Designing a minibinder for an mRNA interferase

The target is an mRNA interferase from Tybeckvirinae.

Target sequence: MLVNNERIERGNVYYADLGERQNSRDAVQRGRRPVLVVSNNLANKYSPAITIVPLTTRNKHHLPTHVEFELPNHGEMVSNTALCEQVRTINVDQLYFKIGVLDDDIMKEVNKCLGVALSL

Starting binder sequence: MAWRTRWAPKTPEEGLKLMLAARRNFLKQKKNLSKEDREYGEKVFKGQSKFYLAALKEYRKEKAAQ

Every structure and binding outcome here comes from computed models of the complex, not from measurement.

Step 1. What does W7→R do in the binder's N-terminal loop? Prediction: The design ranks far worse. Tryptophan rests against target L71 and P72, whereas with arginine the model cannot place the binder reliably. A charged side chain is probably a poor substitute for an aromatic ring on this nonpolar patch. The starting design remains the template.

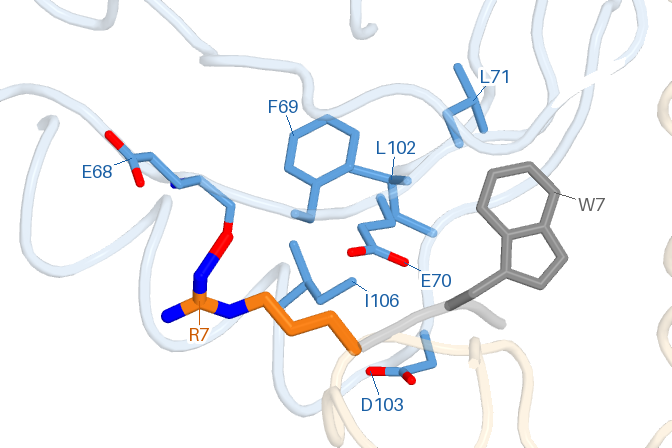
W7→R near target E68, F69, E70, L71, L102, D103 and I106, with the old side chain gray, the new one orange and target residues blue. These views use one predicted model apiece and draw its polar contacts as dashes; the text counts only contacts that most of the models share.

Step 2. What about T5→H + R6→G in the same loop? Prediction: The pair is predicted to boost binding. T5 only grazes target D103, while H5 lies against target P72 and M77. R6 touches target I106 and hydrogen-bonds to the backbone of target E68; G6 instead forms backbone-to-backbone hydrogen bonds with target E70 and D103. Binder W7 and A8 also engage target V101. The loop may settle closer, though neither change can be credited alone. Both enter the template.

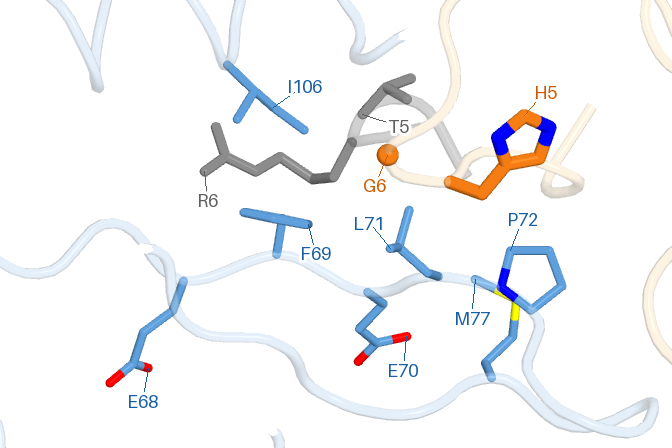
T5→H + R6→G beside target E68 through P72, M77 and I106.

Step 3. How does the loop respond to G6→K? Prediction: The binder is less likely to bind, by the model. Lysine finds no lasting partner, and glycine's bonds to target E70 and D103 disappear. Binder A8 also lets go of target V101, although the first helix gains contacts. Glycine's flexibility may be what lets this loop lie along the target, and G6 stays.

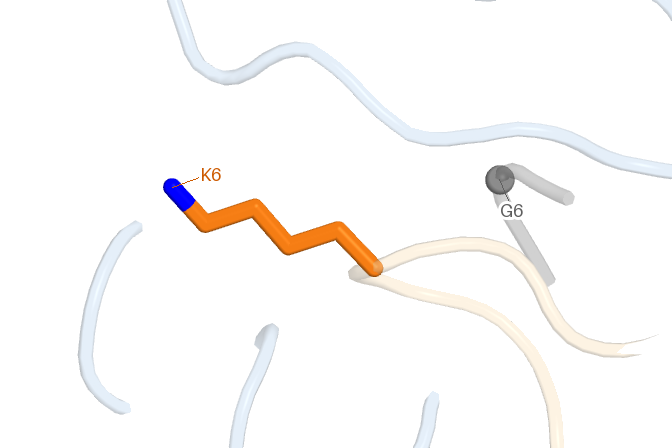
G6→K, with the old binder overlaid on the new pose and no target residue near enough to draw.

Step 4. What follows from Y40→I in the binder's second helix? Prediction: This change is predicted to diminish binding. Both side chains touch target Y15, so the contacts alone do not explain the difference. A flat ring may fit against that tyrosine better than a branched chain does. The template keeps Y40.

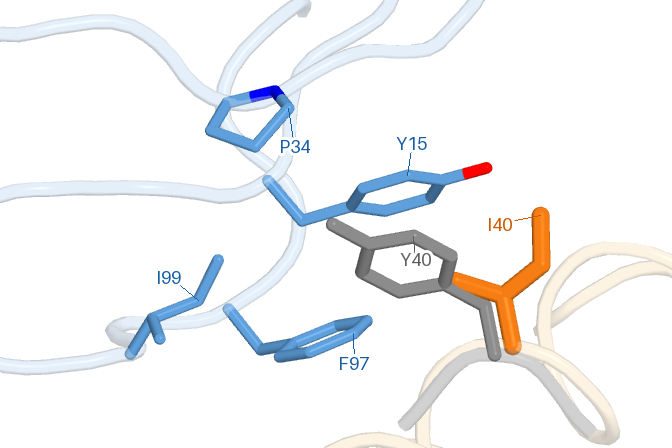
Y40→I among target Y15, P34, F97 and I99.

Step 5. Back in the loop, what does H5→S do? Prediction: Predicted binding is greatly improved. Histidine sits against target P72 and M77, while serine only skims them and nearby E70 and L71. Binder R4 gains a salt bridge to target D103, and binder F51 meets target G75. Hydrogen bonds from binder G6 to target E70 and from binder Q48 to target I99 are lost. A small residue may free the loop to position its neighbours better. S5 is carried forward.

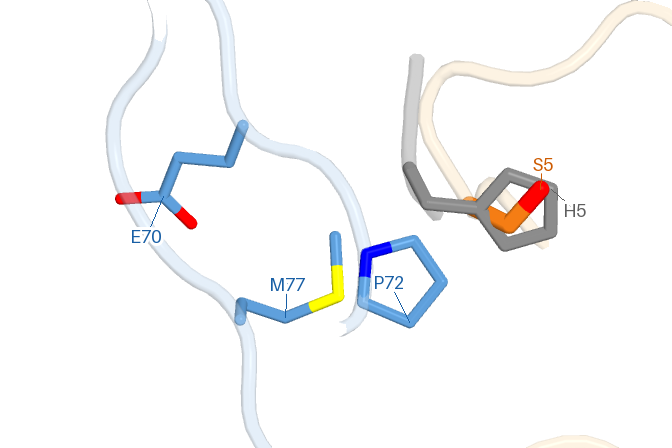
H5→S next to target E70, P72 and M77.

Step 6. What happens with F26→V + F45→V, one change in each binder helix? Prediction: The design ranks far worse. Both phenylalanines press on target F97. V26 still reaches it, but V45 has no consistent partner. Shrinking the rings probably hollows out an aromatic cluster, though this step cannot divide the cost between them. Neither change is kept.

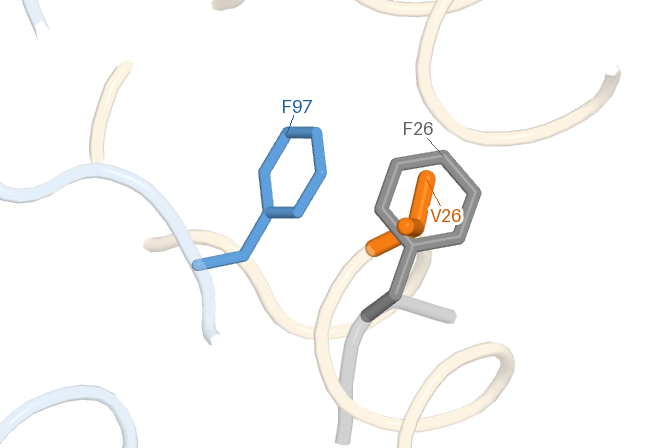
F26→V facing target F97.

Step 7. How does A22→N in the binder's first helix fare? Prediction: The binder is more likely to bind, by the model. Alanine scarcely reaches target K98 and I99, whereas asparagine rests against K98. Binder V44 and Q48 also regain contact with target I99, while binder F51 leaves target G75. The longer side chain appears to fill a gap along this strand, and N22 joins the template.

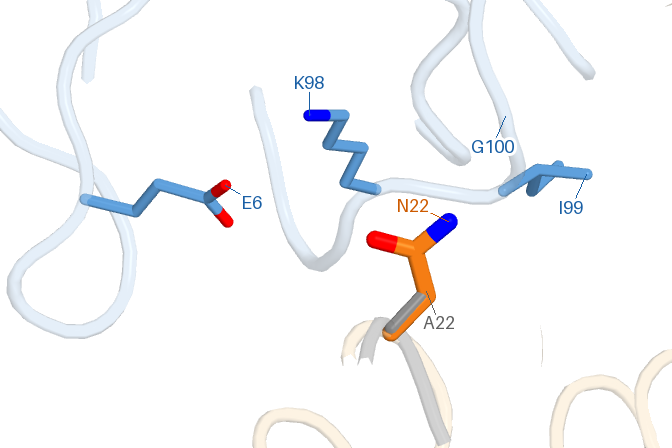
A22→N near target E6, K98, I99 and G100.

Step 8. What comes of A8→I + N25→D, in the binder's loop and first helix? Prediction: Predicted binding is sharply reduced. I8 keeps alanine's backbone bond and contact with target V101 and extends to target L102 and D103. D25 touches target N4, but replaces asparagine's hydrogen bond to target E6 with a close pairing of negative charges. Repulsion is a plausible cause, although isoleucine may also disturb the loop, where binder R4 loses a salt bridge to target D105. Both changes are dropped.

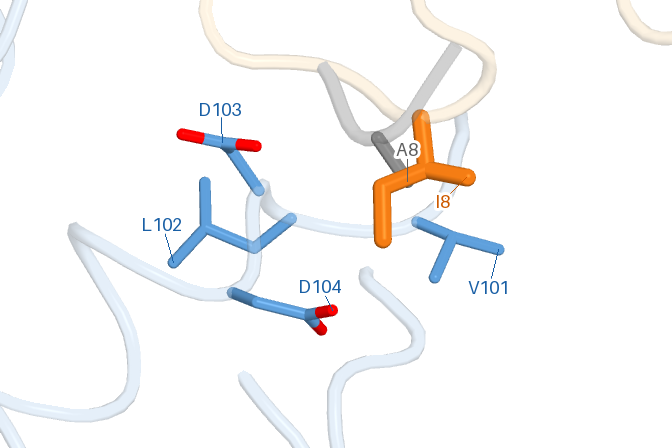
A8→I alongside target V101, L102, D103 and D104.

Step 9. What does L33→F do between the binder's helices? Prediction: Predicted binding is essentially unchanged. Leucine contacts target F97, and phenylalanine adds target Y96. Leucine may already supply the nonpolar surface this spot needs, and it stays in the template.

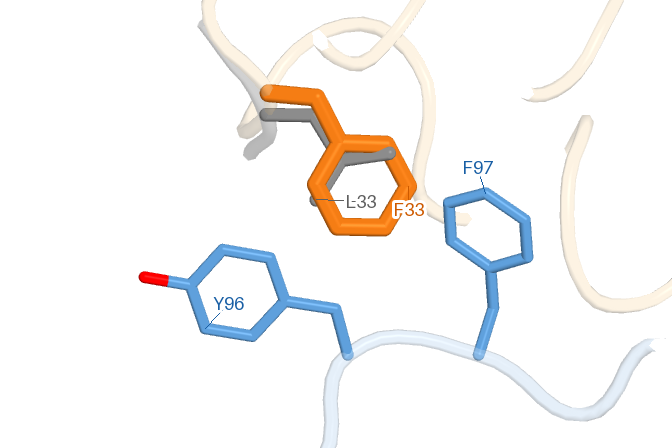
L33→F beside target Y96 and F97.

Step 10. What is the effect of F45→I in the binder's second helix? Prediction: It is predicted to diminish binding greatly. Like valine before it, isoleucine fails to hold phenylalanine's contact with target F97. Binder N22 and V44 also lose their packing against target K98 and I99, respectively, though the first helix gains hydrogen bonds. Being hydrophobic seems insufficient here without the ring's reach and shape. F45 is retained.

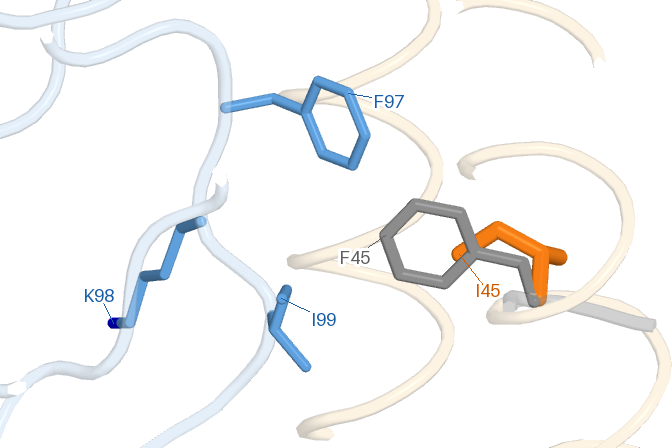
F45→I near target F97, K98 and I99.

Step 11. How does the binder fare with F26→I + K43→H, in its first and second helices? Prediction: It is far less likely to bind, by the model. H43 touches and hydrogen-bonds to target H74, which lysine only brushes. I26 preserves contact with target F97, but binder F45 moves from that ring to target I99. Disturbing the aromatic cluster may outweigh the new bonds, though the two effects are not separated. The template stands.

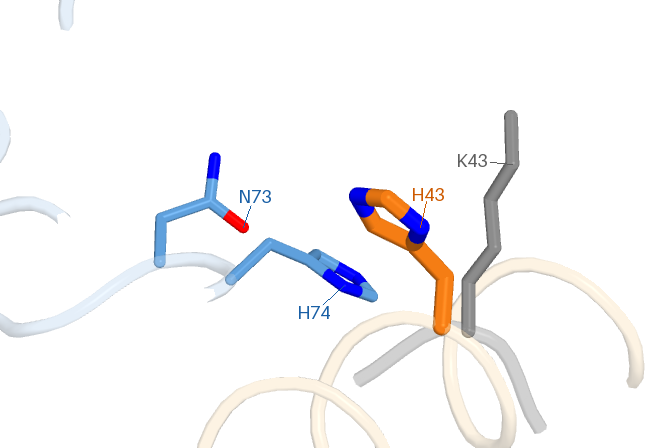
K43→H next to target N73 and H74.

Step 12. What does S5→I do in the binder's N-terminal loop? Prediction: The design ranks worse. Like serine, isoleucine makes only glancing contact with target E70 and M77. Binder G6 recovers its bond to target E70, but binder R4 loses its salt bridge to target D105. Together with the histidine result, this suggests that bulk here hinders the loop's placement. S5 stays.

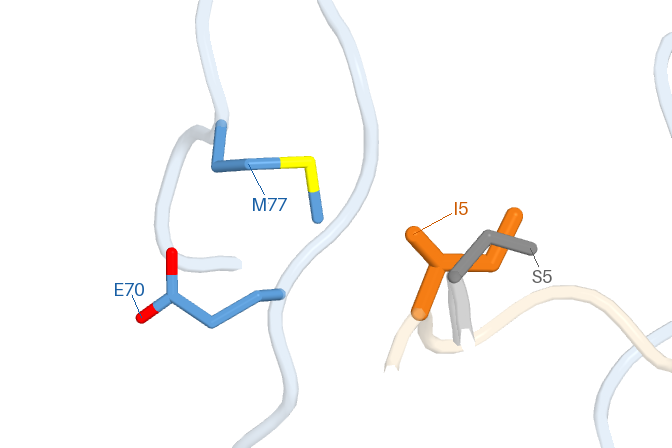
S5→I near target E70 and M77.

Step 13. What about Q48→Y in the binder's second helix? Prediction: Predicted binding is reduced. Glutamine hydrogen-bonds to the backbone of target I99. Tyrosine instead leans on target P72 and I99, while binder V44 loses touch with I99 and binder N22 gains a bond to it. The amide probably suits this exposed backbone better than a bulky ring, and the template keeps Q48.

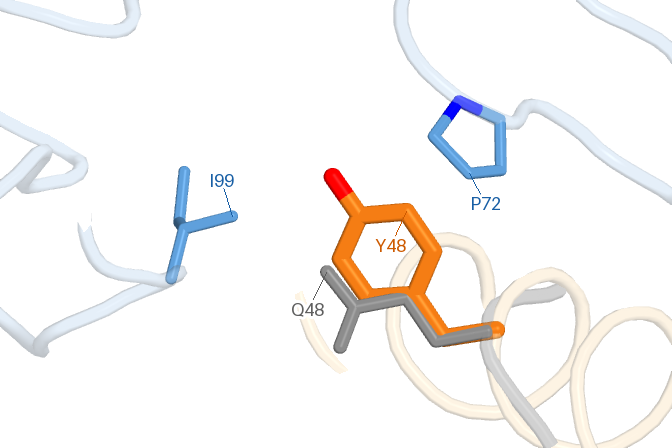
Q48→Y beside target P72 and I99.

Step 14. How does K43→F in the same helix compare? Prediction: The design ranks about the same. Where lysine hardly meets target H74, F43 lies against it and adds a backbone hydrogen bond, as does binder G47. These extra contacts seem to count for little, so K43 stays. The tolerance here also hints that F26→I is the costly change in step 11.

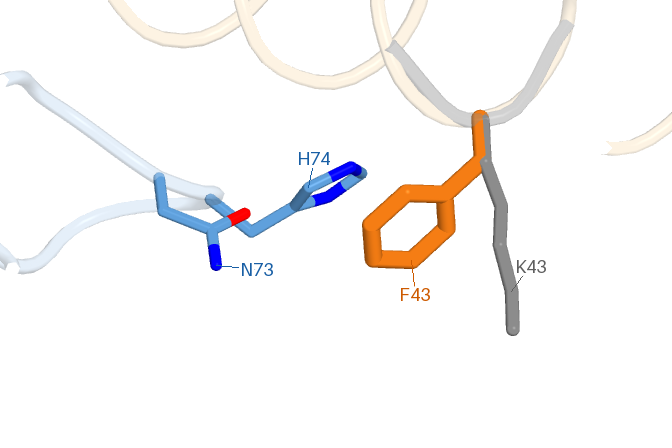
K43→F next to target N73 and H74.

Step 15. What happens with W7→F in the binder's loop? Prediction: Predicted binding is roughly unchanged. Phenylalanine keeps tryptophan's contacts with target L71, P72, G100 and V101, but not V13 or I99, and binder R4 loses its salt bridge to target D105. The smaller ring apparently covers enough of the patch. With no clear gain, W7 remains.

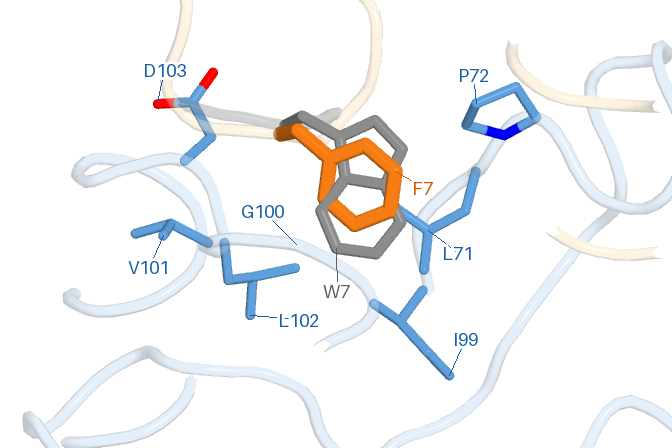
W7→F among target L71, P72 and I99 through D103.

Step 16. What follows from W7→D + F26→L, in the binder's loop and first helix? Prediction: The pair is predicted to diminish binding sharply. L26 still meets target F97, but aspartate gives up tryptophan's broad contact and merely grazes target E9 and V101. The binder shifts, and its G6 and A8 lose their backbone bonds to target D103 and V101. As in step 1, a charge on the nonpolar patch is a likely cause, though leucine may contribute. Neither change is kept.

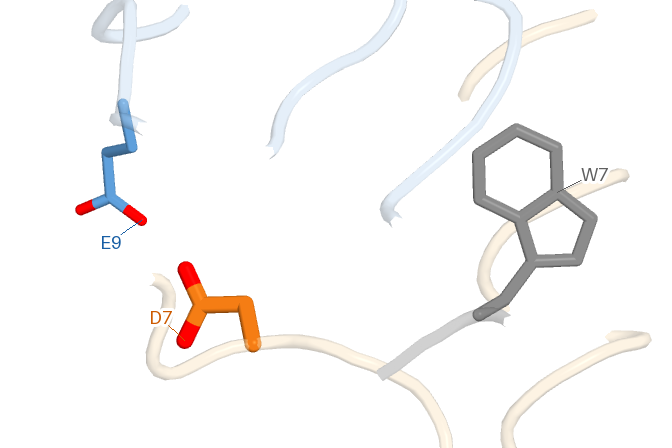
W7→D near target E9, with the old binder overlaid on the new pose.

The best design overall is the template from step 7, which carries T5→S + R6→G + A22→N. It ranks far better than the start, and its interface is predicted with confidence.

Final binder sequence: MAWRSGWAPKTPEEGLKLMLANRRNFLKQKKNLSKEDREYGEKVFKGQSKFYLAALKEYRKEKAAQ

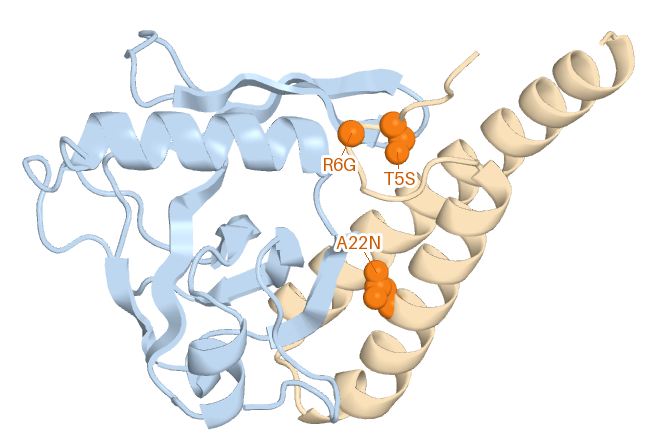
The whole final complex, with the target pale blue, the binder pale orange and side chains that differ from the start as orange spheres.

The predictions favor two aromatic anchors against this target. One is tryptophan or phenylalanine at binder position 7, covering the patch around target L71, P72 and V101. The other is binder F45 against target F97, supported by leucine or phenylalanine at binder position 33 and probably by binder F26, which is never changed alone.

Around these anchors, the models prefer a binder with small residues at positions 5 and 6, in a loop whose backbone bonds to target V101 and D103. They also favor binder N22 against target K98, binder Y40 against target Y15, and binder Q48 bonded to the backbone of target I99. They disfavor a charge at binder position 7, bulk at 5 or 6, a short branched side chain at 45 and, less certainly, an acid facing target E6.